Target, a DUF2949 domain-containing protein from Cyanophyceae: MPEPTHLIQFLTDELQVSSNSIALALQHCEQSPNLLPIVLWQYGLINLTELEQTFDWMAASTCVVSNLHYICPS

Starting design, a 74-residue minibinder: LRKYRRRFARLLREQTALSPEMKRKFMANFDRVLAKFARSIEAQGGMSEAEKDRIMEKIIRFYRDVIQDWIANN

Predicted starting complex, target first:
Amino acid sequence: MPEPTHLIQFLTDELQVSSNSIALALQHCEQSPNLLPIVLWQYGLINLTELEQTFDWMAASTCVVSNLHYICPS
Amino acid sequence: LRKYRRRFARLLREQTALSPEMKRKFMANFDRVLAKFARSIEAQGGMSEAEKDRIMEKIIRFYRDVIQDWIANN
């Protein structure tokens, strides 16, 4: 199963989010990994500033194709 | 959040390089993100308009970048 590996690496390396927290949040992303930062914020695992930083990183990232795969599943 | 939905719908309409099917897929994914964000705001007890604006601007920028990258490669 392809996971958003670069997004997860950013969250763990830059924001110190635990692997267990990410695994929990992924269960609530409804198979759309671009929801992961919102779910993390909802559960208090990242704060609002960190949510903003995450979306900024996603917009600047060259890993956009993986998110498109989940947007266009066929 | 309705103003951002209308803004994204206009952005998609202006993308003549996207097929109607791709526009529908992007809109559907954006709607899922909006719905999740709205539910998360309610779960957190609310969010200021300035905070909502900052997050939504970053989300729309992310989608704009994904769309532009897809068009450039297809």

The site was a largely helical surface of the target, where nonpolar L35, W41, L48, F55, A59 and L68 lay alongside polar N34 and Q42 and acidic E30, E52 and D56. The binder met it with helix 2, helix 3 and the loop between them. All structures and outcomes here were computed rather than measured, with binding judged from predicted complexes. Each trial made one or two replacements in the current lead, which at first was the starting design.

In trial 1, the Q44H variant was compared with the starting design, and its predicted binding was judged better. Near the end of binder helix 2, glutamine had rested against target W41 and hydrogen-bonded to the backbone of target Q42. Histidine stayed against W41 and bonded to that residue's backbone instead. Its flat ring may have suited the tryptophan better than a flexible amide did, although binder K36 also gained contacts with target H28, E30 and I38. This variant became the current lead.

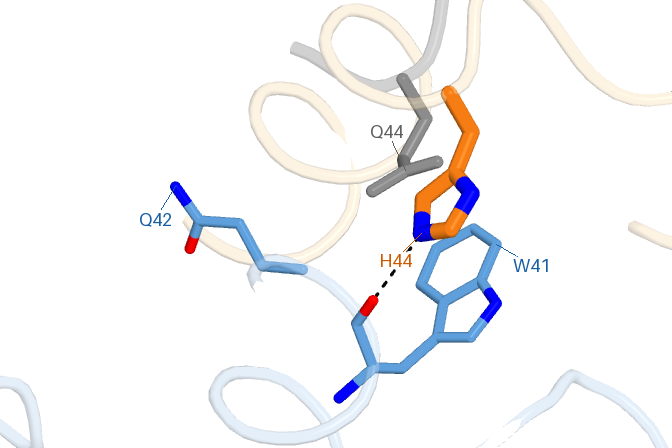
Q44H beside target W41 and Q42, with the old side chain in gray, the new one in orange and target residues in blue. In every panel, a dashed line is a polar contact in that particular model; the text follows the consensus of the predictions, so the two can differ.

Trial 2 made R54K, and recognition of the target was predicted to deteriorate. The helix 3 arginine had formed a salt bridge with target E52. Lysine kept that bridge and also lay against the glutamate, so the contacts did not explain the loss. Arginine's broad guanidinium group may simply have paired better with the carboxylate. R54 was retained.

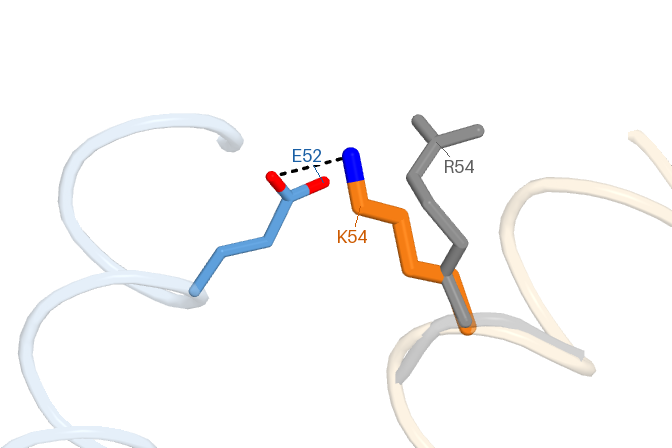
R54K beside target E52.

Trial 3 built K58N and D69W into the current lead, giving a far weaker predicted binder. Binder K58 had lain along target E52 and D56, forming a salt bridge with the latter, while binder D69 had no consistent partner. The variant could not be placed reliably on the target. Losing the charge pair or adding a bulky indole could each have been responsible, and neither replacement was kept.

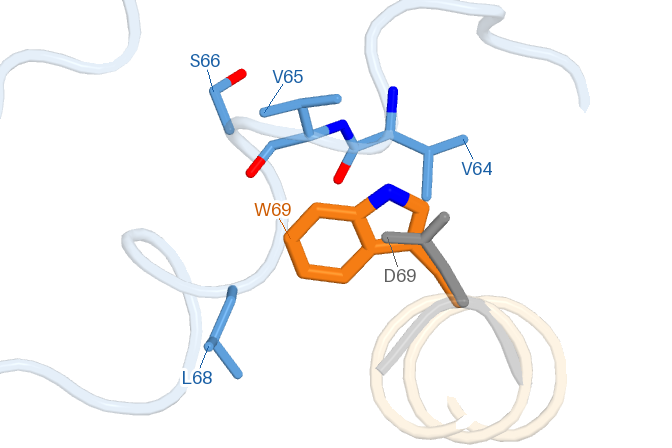
D69W with target V64, V65, S66 and L68, the variant laid onto the earlier design's pose.

The replacement in trial 4, S40D, was classified by the prediction as roughly affinity-neutral. Serine in helix 2 had nestled against target W41 and Q42. Aspartate hydrogen-bonded to W41, but with the binder in a different pose, so the tie did not show that an acid fitted the original arrangement. The current lead kept serine.

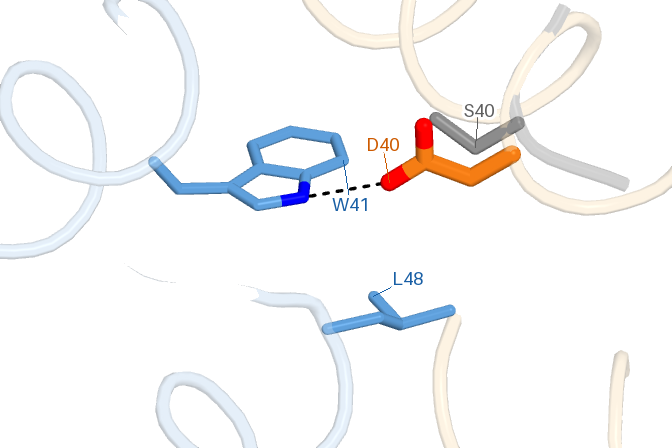
S40D with target W41 and L48, the old binder laid onto the new pose.

After K58T and D65E in trial 5, modelled binding was far worse than that of the current lead. Threonine could not supply the charge that binder K58 had paired with target D56, and glutamate lengthened an acid that had only grazed target A59. No dependable pose emerged, and the pair was dropped. Together with trial 3, this suggested that the lysine mattered, though it was never replaced alone.

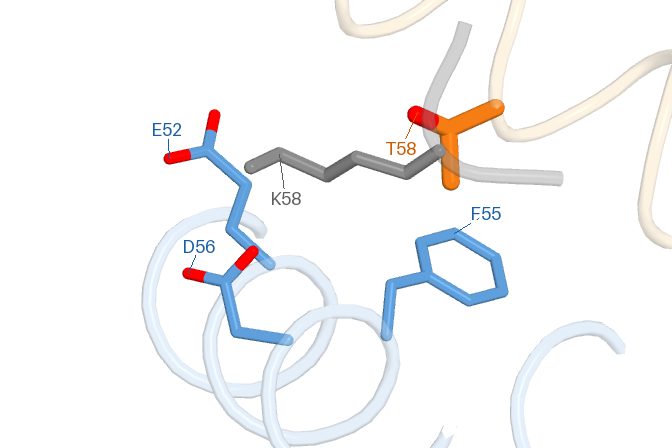
K58T beside target E52, F55 and D56.

The H44L variant of trial 6 was weighed against the current lead, and its computed binding was judged about equivalent. Leucine gave up histidine's hydrogen bond to the backbone of target W41 but still leaned on that residue. Covering the tryptophan therefore seemed more important than the bond, although polar contacts also shifted at binder N29 and K36. Histidine stayed.

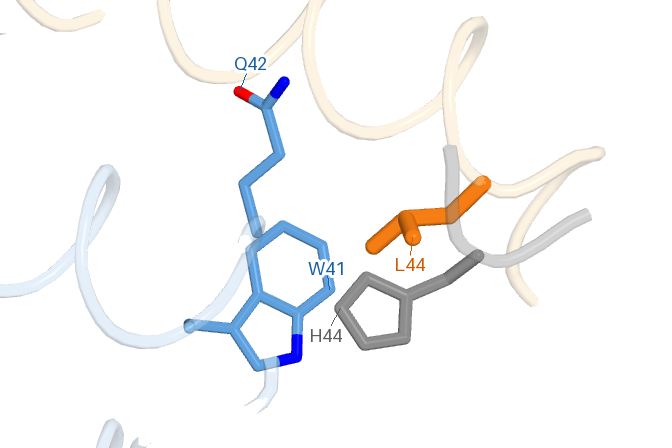
H44L beside target W41 and Q42.

With R54H in trial 7, recognition of the target was expected to worsen. Histidine, shorter than arginine and mostly uncharged at neutral pH, lost the salt bridge and scarcely reached target E52. Taken with the lysine variant, this suggested a preference for arginine's reach and shape as well as its charge. The replacement was set aside.

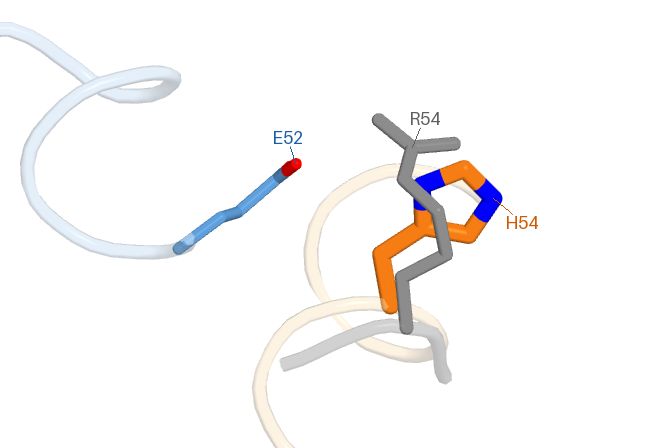
R54H beside target E52.

Trial 8 combined N29L and D69E, producing a weaker predicted binder than the current lead. In helix 2, binder N29 had hydrogen-bonded to target S32, N34 and the backbone of I71. A leucine side chain can make none of those bonds, and in a changed pose it only brushed target Q31, L35 and Q42. The new glutamate made slight contact with target M1 and N34. The two effects could not be separated here, and both replacements were discarded.

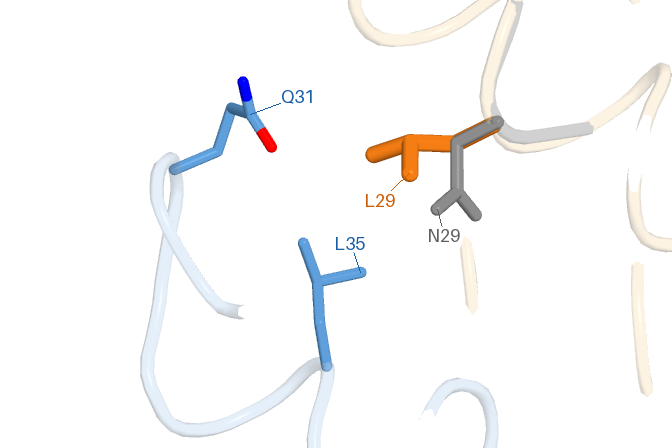
N29L with target Q31 and L35, the old binder laid onto the new pose.

Trial 9 tested N29I alone, which was classed as affinity-reducing in the model. Asparagine's hydrogen bonds again disappeared and the pose again changed, leaving isoleucine in faint contact with target L35 and Q42. A small amide that both donates and accepts hydrogen bonds probably helped hold helix 2 in register on this polar patch. Binder N29 remained.

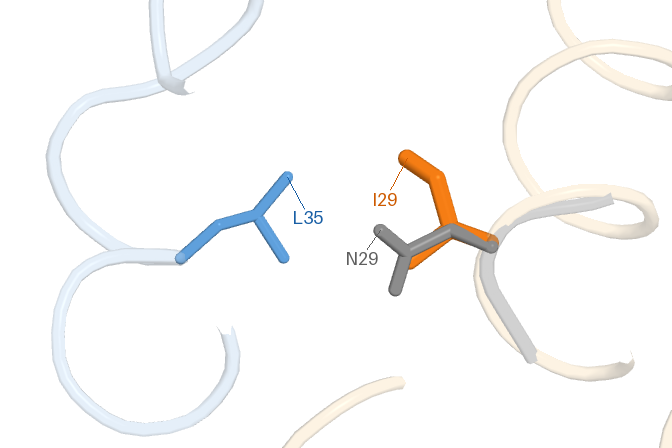
N29I with target L35, the old binder laid onto the new pose.

Following F26Y and V33A in trial 10, predicted binding fell far below that of the current lead. Binder F26 had pressed against target I71, and binder V33 against target L35. Tyrosine only skimmed target C72, alanine hardly reached target L35 and I38, and binder N29 lost its bonds to target S32 and N34. Loosening the nonpolar contacts on both sides of the asparagine may have unseated it, but neither replacement was tested alone. Neither was carried forward.

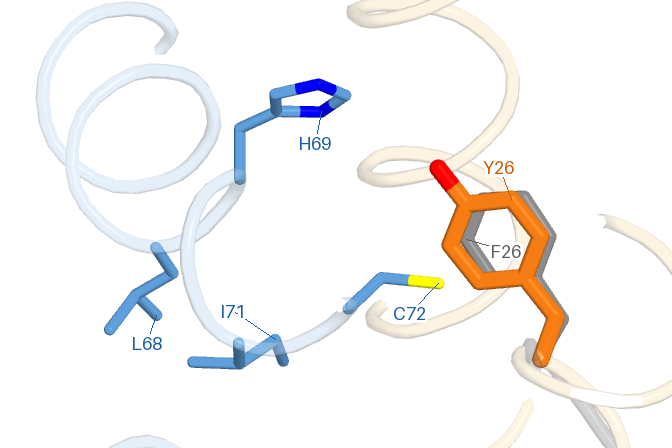
F26Y beside target L68, H69, I71 and C72.

In trial 11, V66I was assessed against the current lead, and its modelled binding was judged worse. The helix 3 valine had contacted target I71, whereas isoleucine met target N67 and L68. Both side chains are nonpolar and branched close to the backbone, and the exchange of partners offered no clear reason for the decline. The current lead was unchanged.

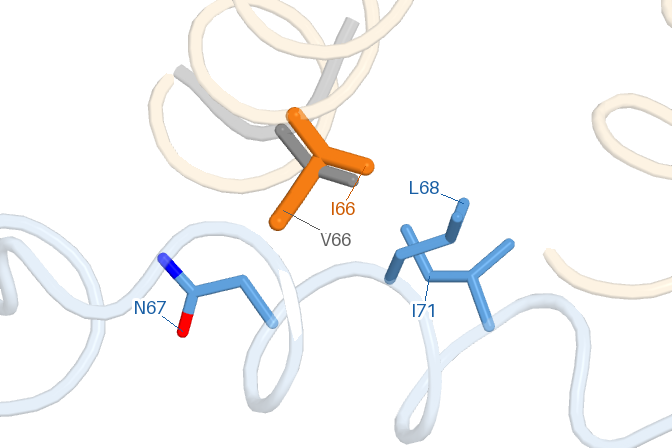
V66I beside target N67, L68 and I71.

Trial 12 made K36S, and recognition was predicted to continue much as before. Lysine had formed a salt bridge with target E30, bonded to the backbone of target H28 and stretched across target L35, I38 and V39. Serine kept only the L35 contact. New hydrogen bonds from binder S40 and H44 may have compensated, or the lysine's contacts may have been worth less than they appeared. K36 stayed in the current lead.

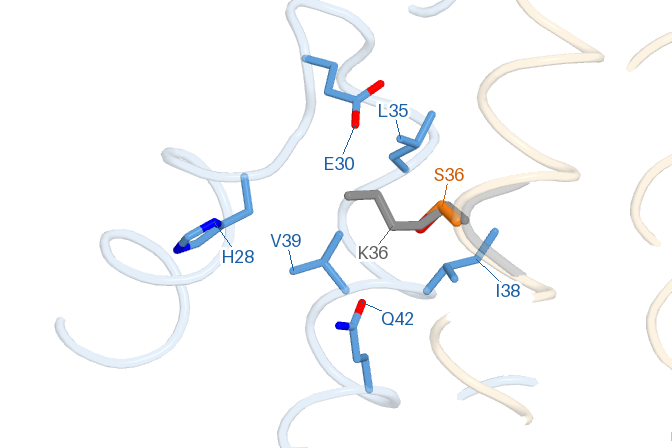
K36S beside target H28, E30, L35, I38, V39 and Q42.

The Y63T variant, built for trial 13, was predicted to be weaker than the current lead. Tyrosine had reached from helix 3 to hydrogen-bond with target N34 and rest against target I71, while threonine found no lasting partner. It still offered a hydroxyl, but presumably lacked the length to deliver it and the ring to cover the isoleucine. Tyrosine was kept.

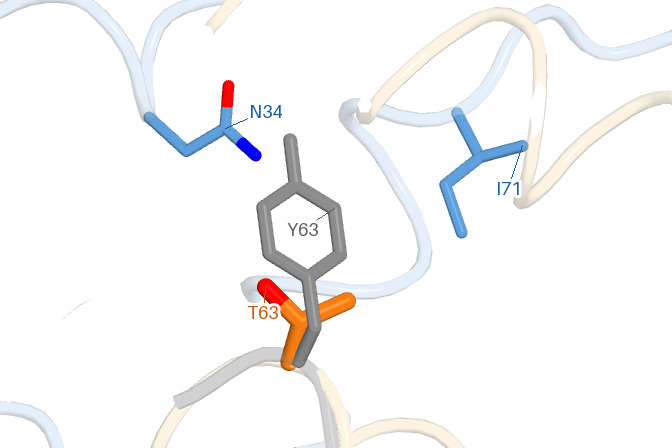
Y63T beside target N34 and I71.

For A43K in trial 14, the computed classification was affinity-reducing. Alanine in helix 2 had lightly touched target Q42, and lysine made fuller contact there without finding a charged partner. The bridge between binder K36 and target E30 also vanished, but trials 6 and 12 had lost it at no evident cost, so the cause remained unclear. Alanine was retained.

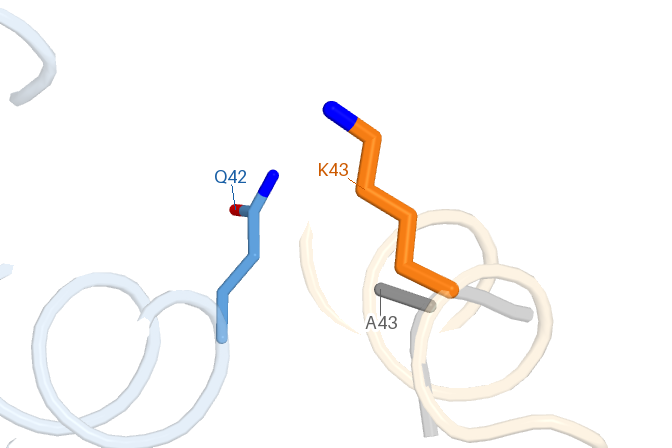
A43K beside target Q42.

With F26L and K36F in trial 15, expected binding was worse than that of the current lead. Binder position 26 traded target I71 for C72. At binder position 36, phenylalanine covered target L35, I38, V39 and Q42 but gave up lysine's polar bonds. Since serine had been tolerated there, the loss of the F26 ring or the added bulk at 36 seemed likelier causes than the missing charge. The pair was not adopted.

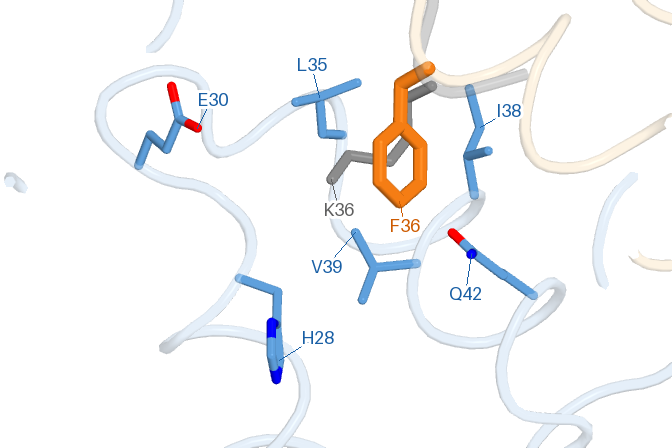
K36F beside target H28, E30, L35, I38, V39 and Q42.

Trial 16 compared D65A with the current lead, and predicted binding was judged better. Aspartate in helix 3 had been only just in contact with target A59, and alanine settled against it. Nearby, binder F62 gained contacts with target N34 and F55, while binder V33 reached target I38. A small, helix-favoring methyl group plausibly suited this nonpolar spot better than a carboxylate that prefers water. The variant, carrying Q44H and D65A, became the current lead.

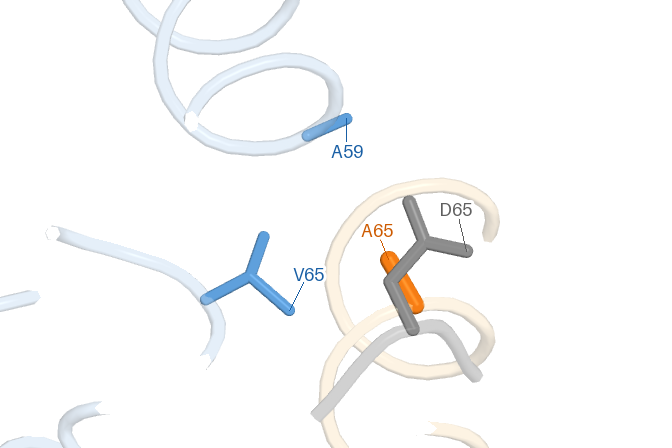
D65A beside target A59 and V65.

When E57G and V66W were made in trial 17, recognition of the target was predicted to improve. Binder position 57 had no regular partner before or after. At binder position 66, valine's contact with target I71 gave way to an indole spread over target V65, L68 and C72. Binder F26 and N29 let go of target I71, and binder K25 gained target P73 and S74. The broad ring, offering coverage that isoleucine could not, was a plausible cause, but it was not isolated from the glycine. Both replacements entered the current lead.

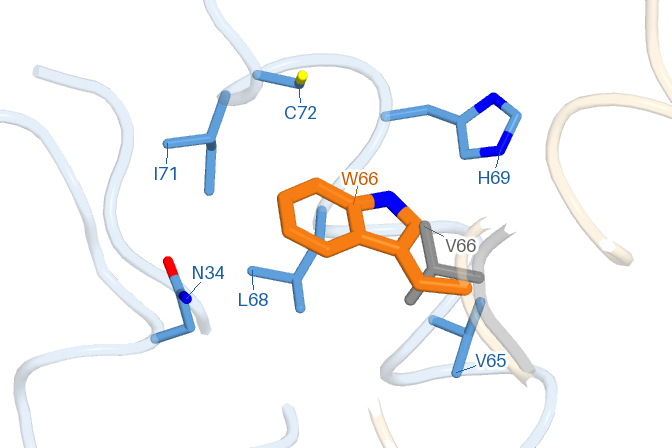
V66W beside target N34, V65, L68, H69, I71 and C72.

Trial 18 built H44A and W66V into that lead and yielded a weaker binder in the prediction. Alanine still touched target W41 but lost histidine's hydrogen bonds to it. Valine met target L68 and I71, giving up target V65 and C72, and binder K25 released target P73 and S74. This was consistent with a benefit from tryptophan, though the smaller side chain at binder position 44 could also have been responsible. Binder H44 and W66 stayed.

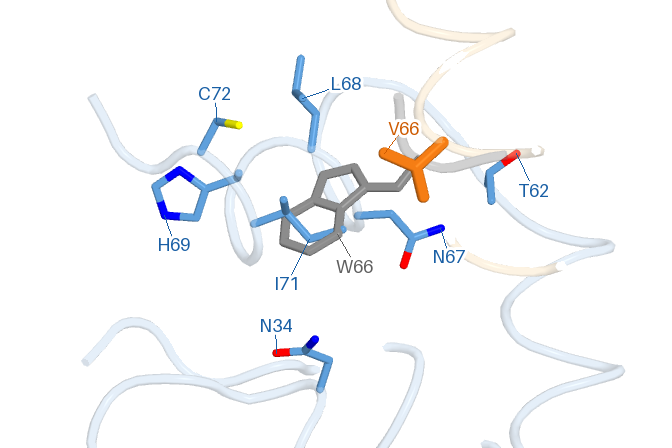
W66V beside target residues including L68, I71 and C72.

In trial 19, S40E was classed as strongly affinity-reducing by the prediction. Serine had fitted against target W41 and Q42, whereas glutamate kept only W41 and the binder took a different pose. Aspartate had been roughly neutral in an earlier lead, so charge alone was an unlikely explanation, and the longer side chain may have been harder to accommodate. Serine was kept.

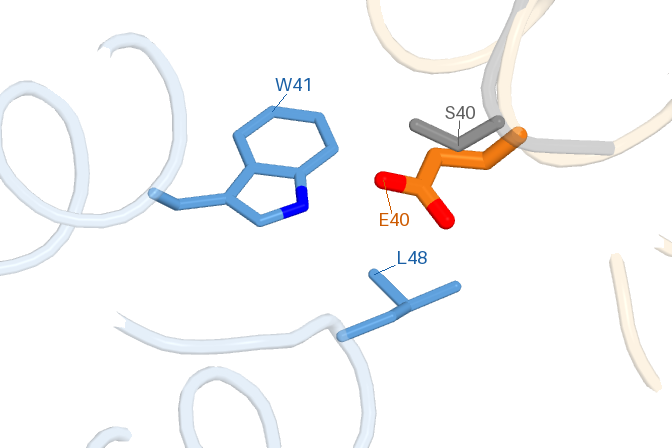
S40E with target W41 and L48, the old binder laid onto the new pose.

The best design overall came from trial 17 and carried Q44H, E57G, D65A and V66W. Its predicted binding was far better than that of the starting design, and its interface was modelled with confidence.

Final design: LRKYRRRFARLLREQTALSPEMKRKFMANFDRVLAKFARSIEAHGGMSEAEKDRIMGKIIRFYRAWIQDWIANN

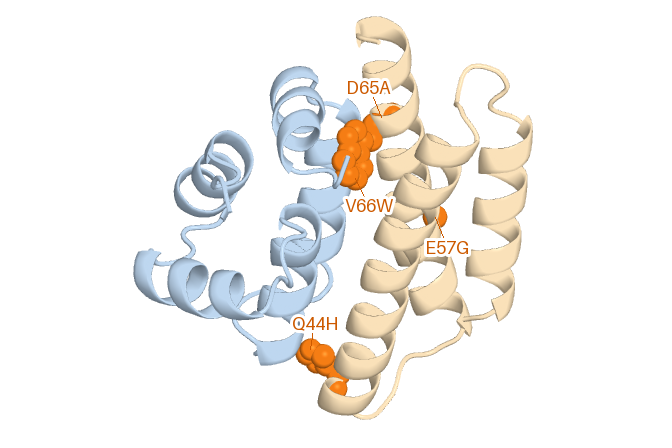
The whole final complex, with the target in pale blue, the binder in pale orange and side chains that differ from the start as orange spheres.

Along binder helix 2, the predictions favored asparagine at 29 to hydrogen-bond with target N34, a small serine at 40, alanine over lysine at 43, and histidine or leucine at 44 to cover target W41, which binder F37, I41 and M47 also surrounded. They favored keeping nonpolar F26 and V33 in the binder too, although that evidence came only from paired replacements. Binder position 36 tolerated serine despite lysine's extensive contacts.

Along binder helix 3, they favored arginine at 54 and probably lysine at 58, opposite target E52 and D56. Further along came a mostly nonpolar binder face: F62, which was never varied, tyrosine at 63 to reach target N34, alanine at 65 against target A59, and tryptophan at 66, introduced with glycine at 57, over target V65, L68 and C72. The predictions argued against an aliphatic residue at binder position 29, glutamate at 40, lysine or histidine at 54, threonine at 63, isoleucine at 66 and, less certainly, any loss of the positive charge at 58.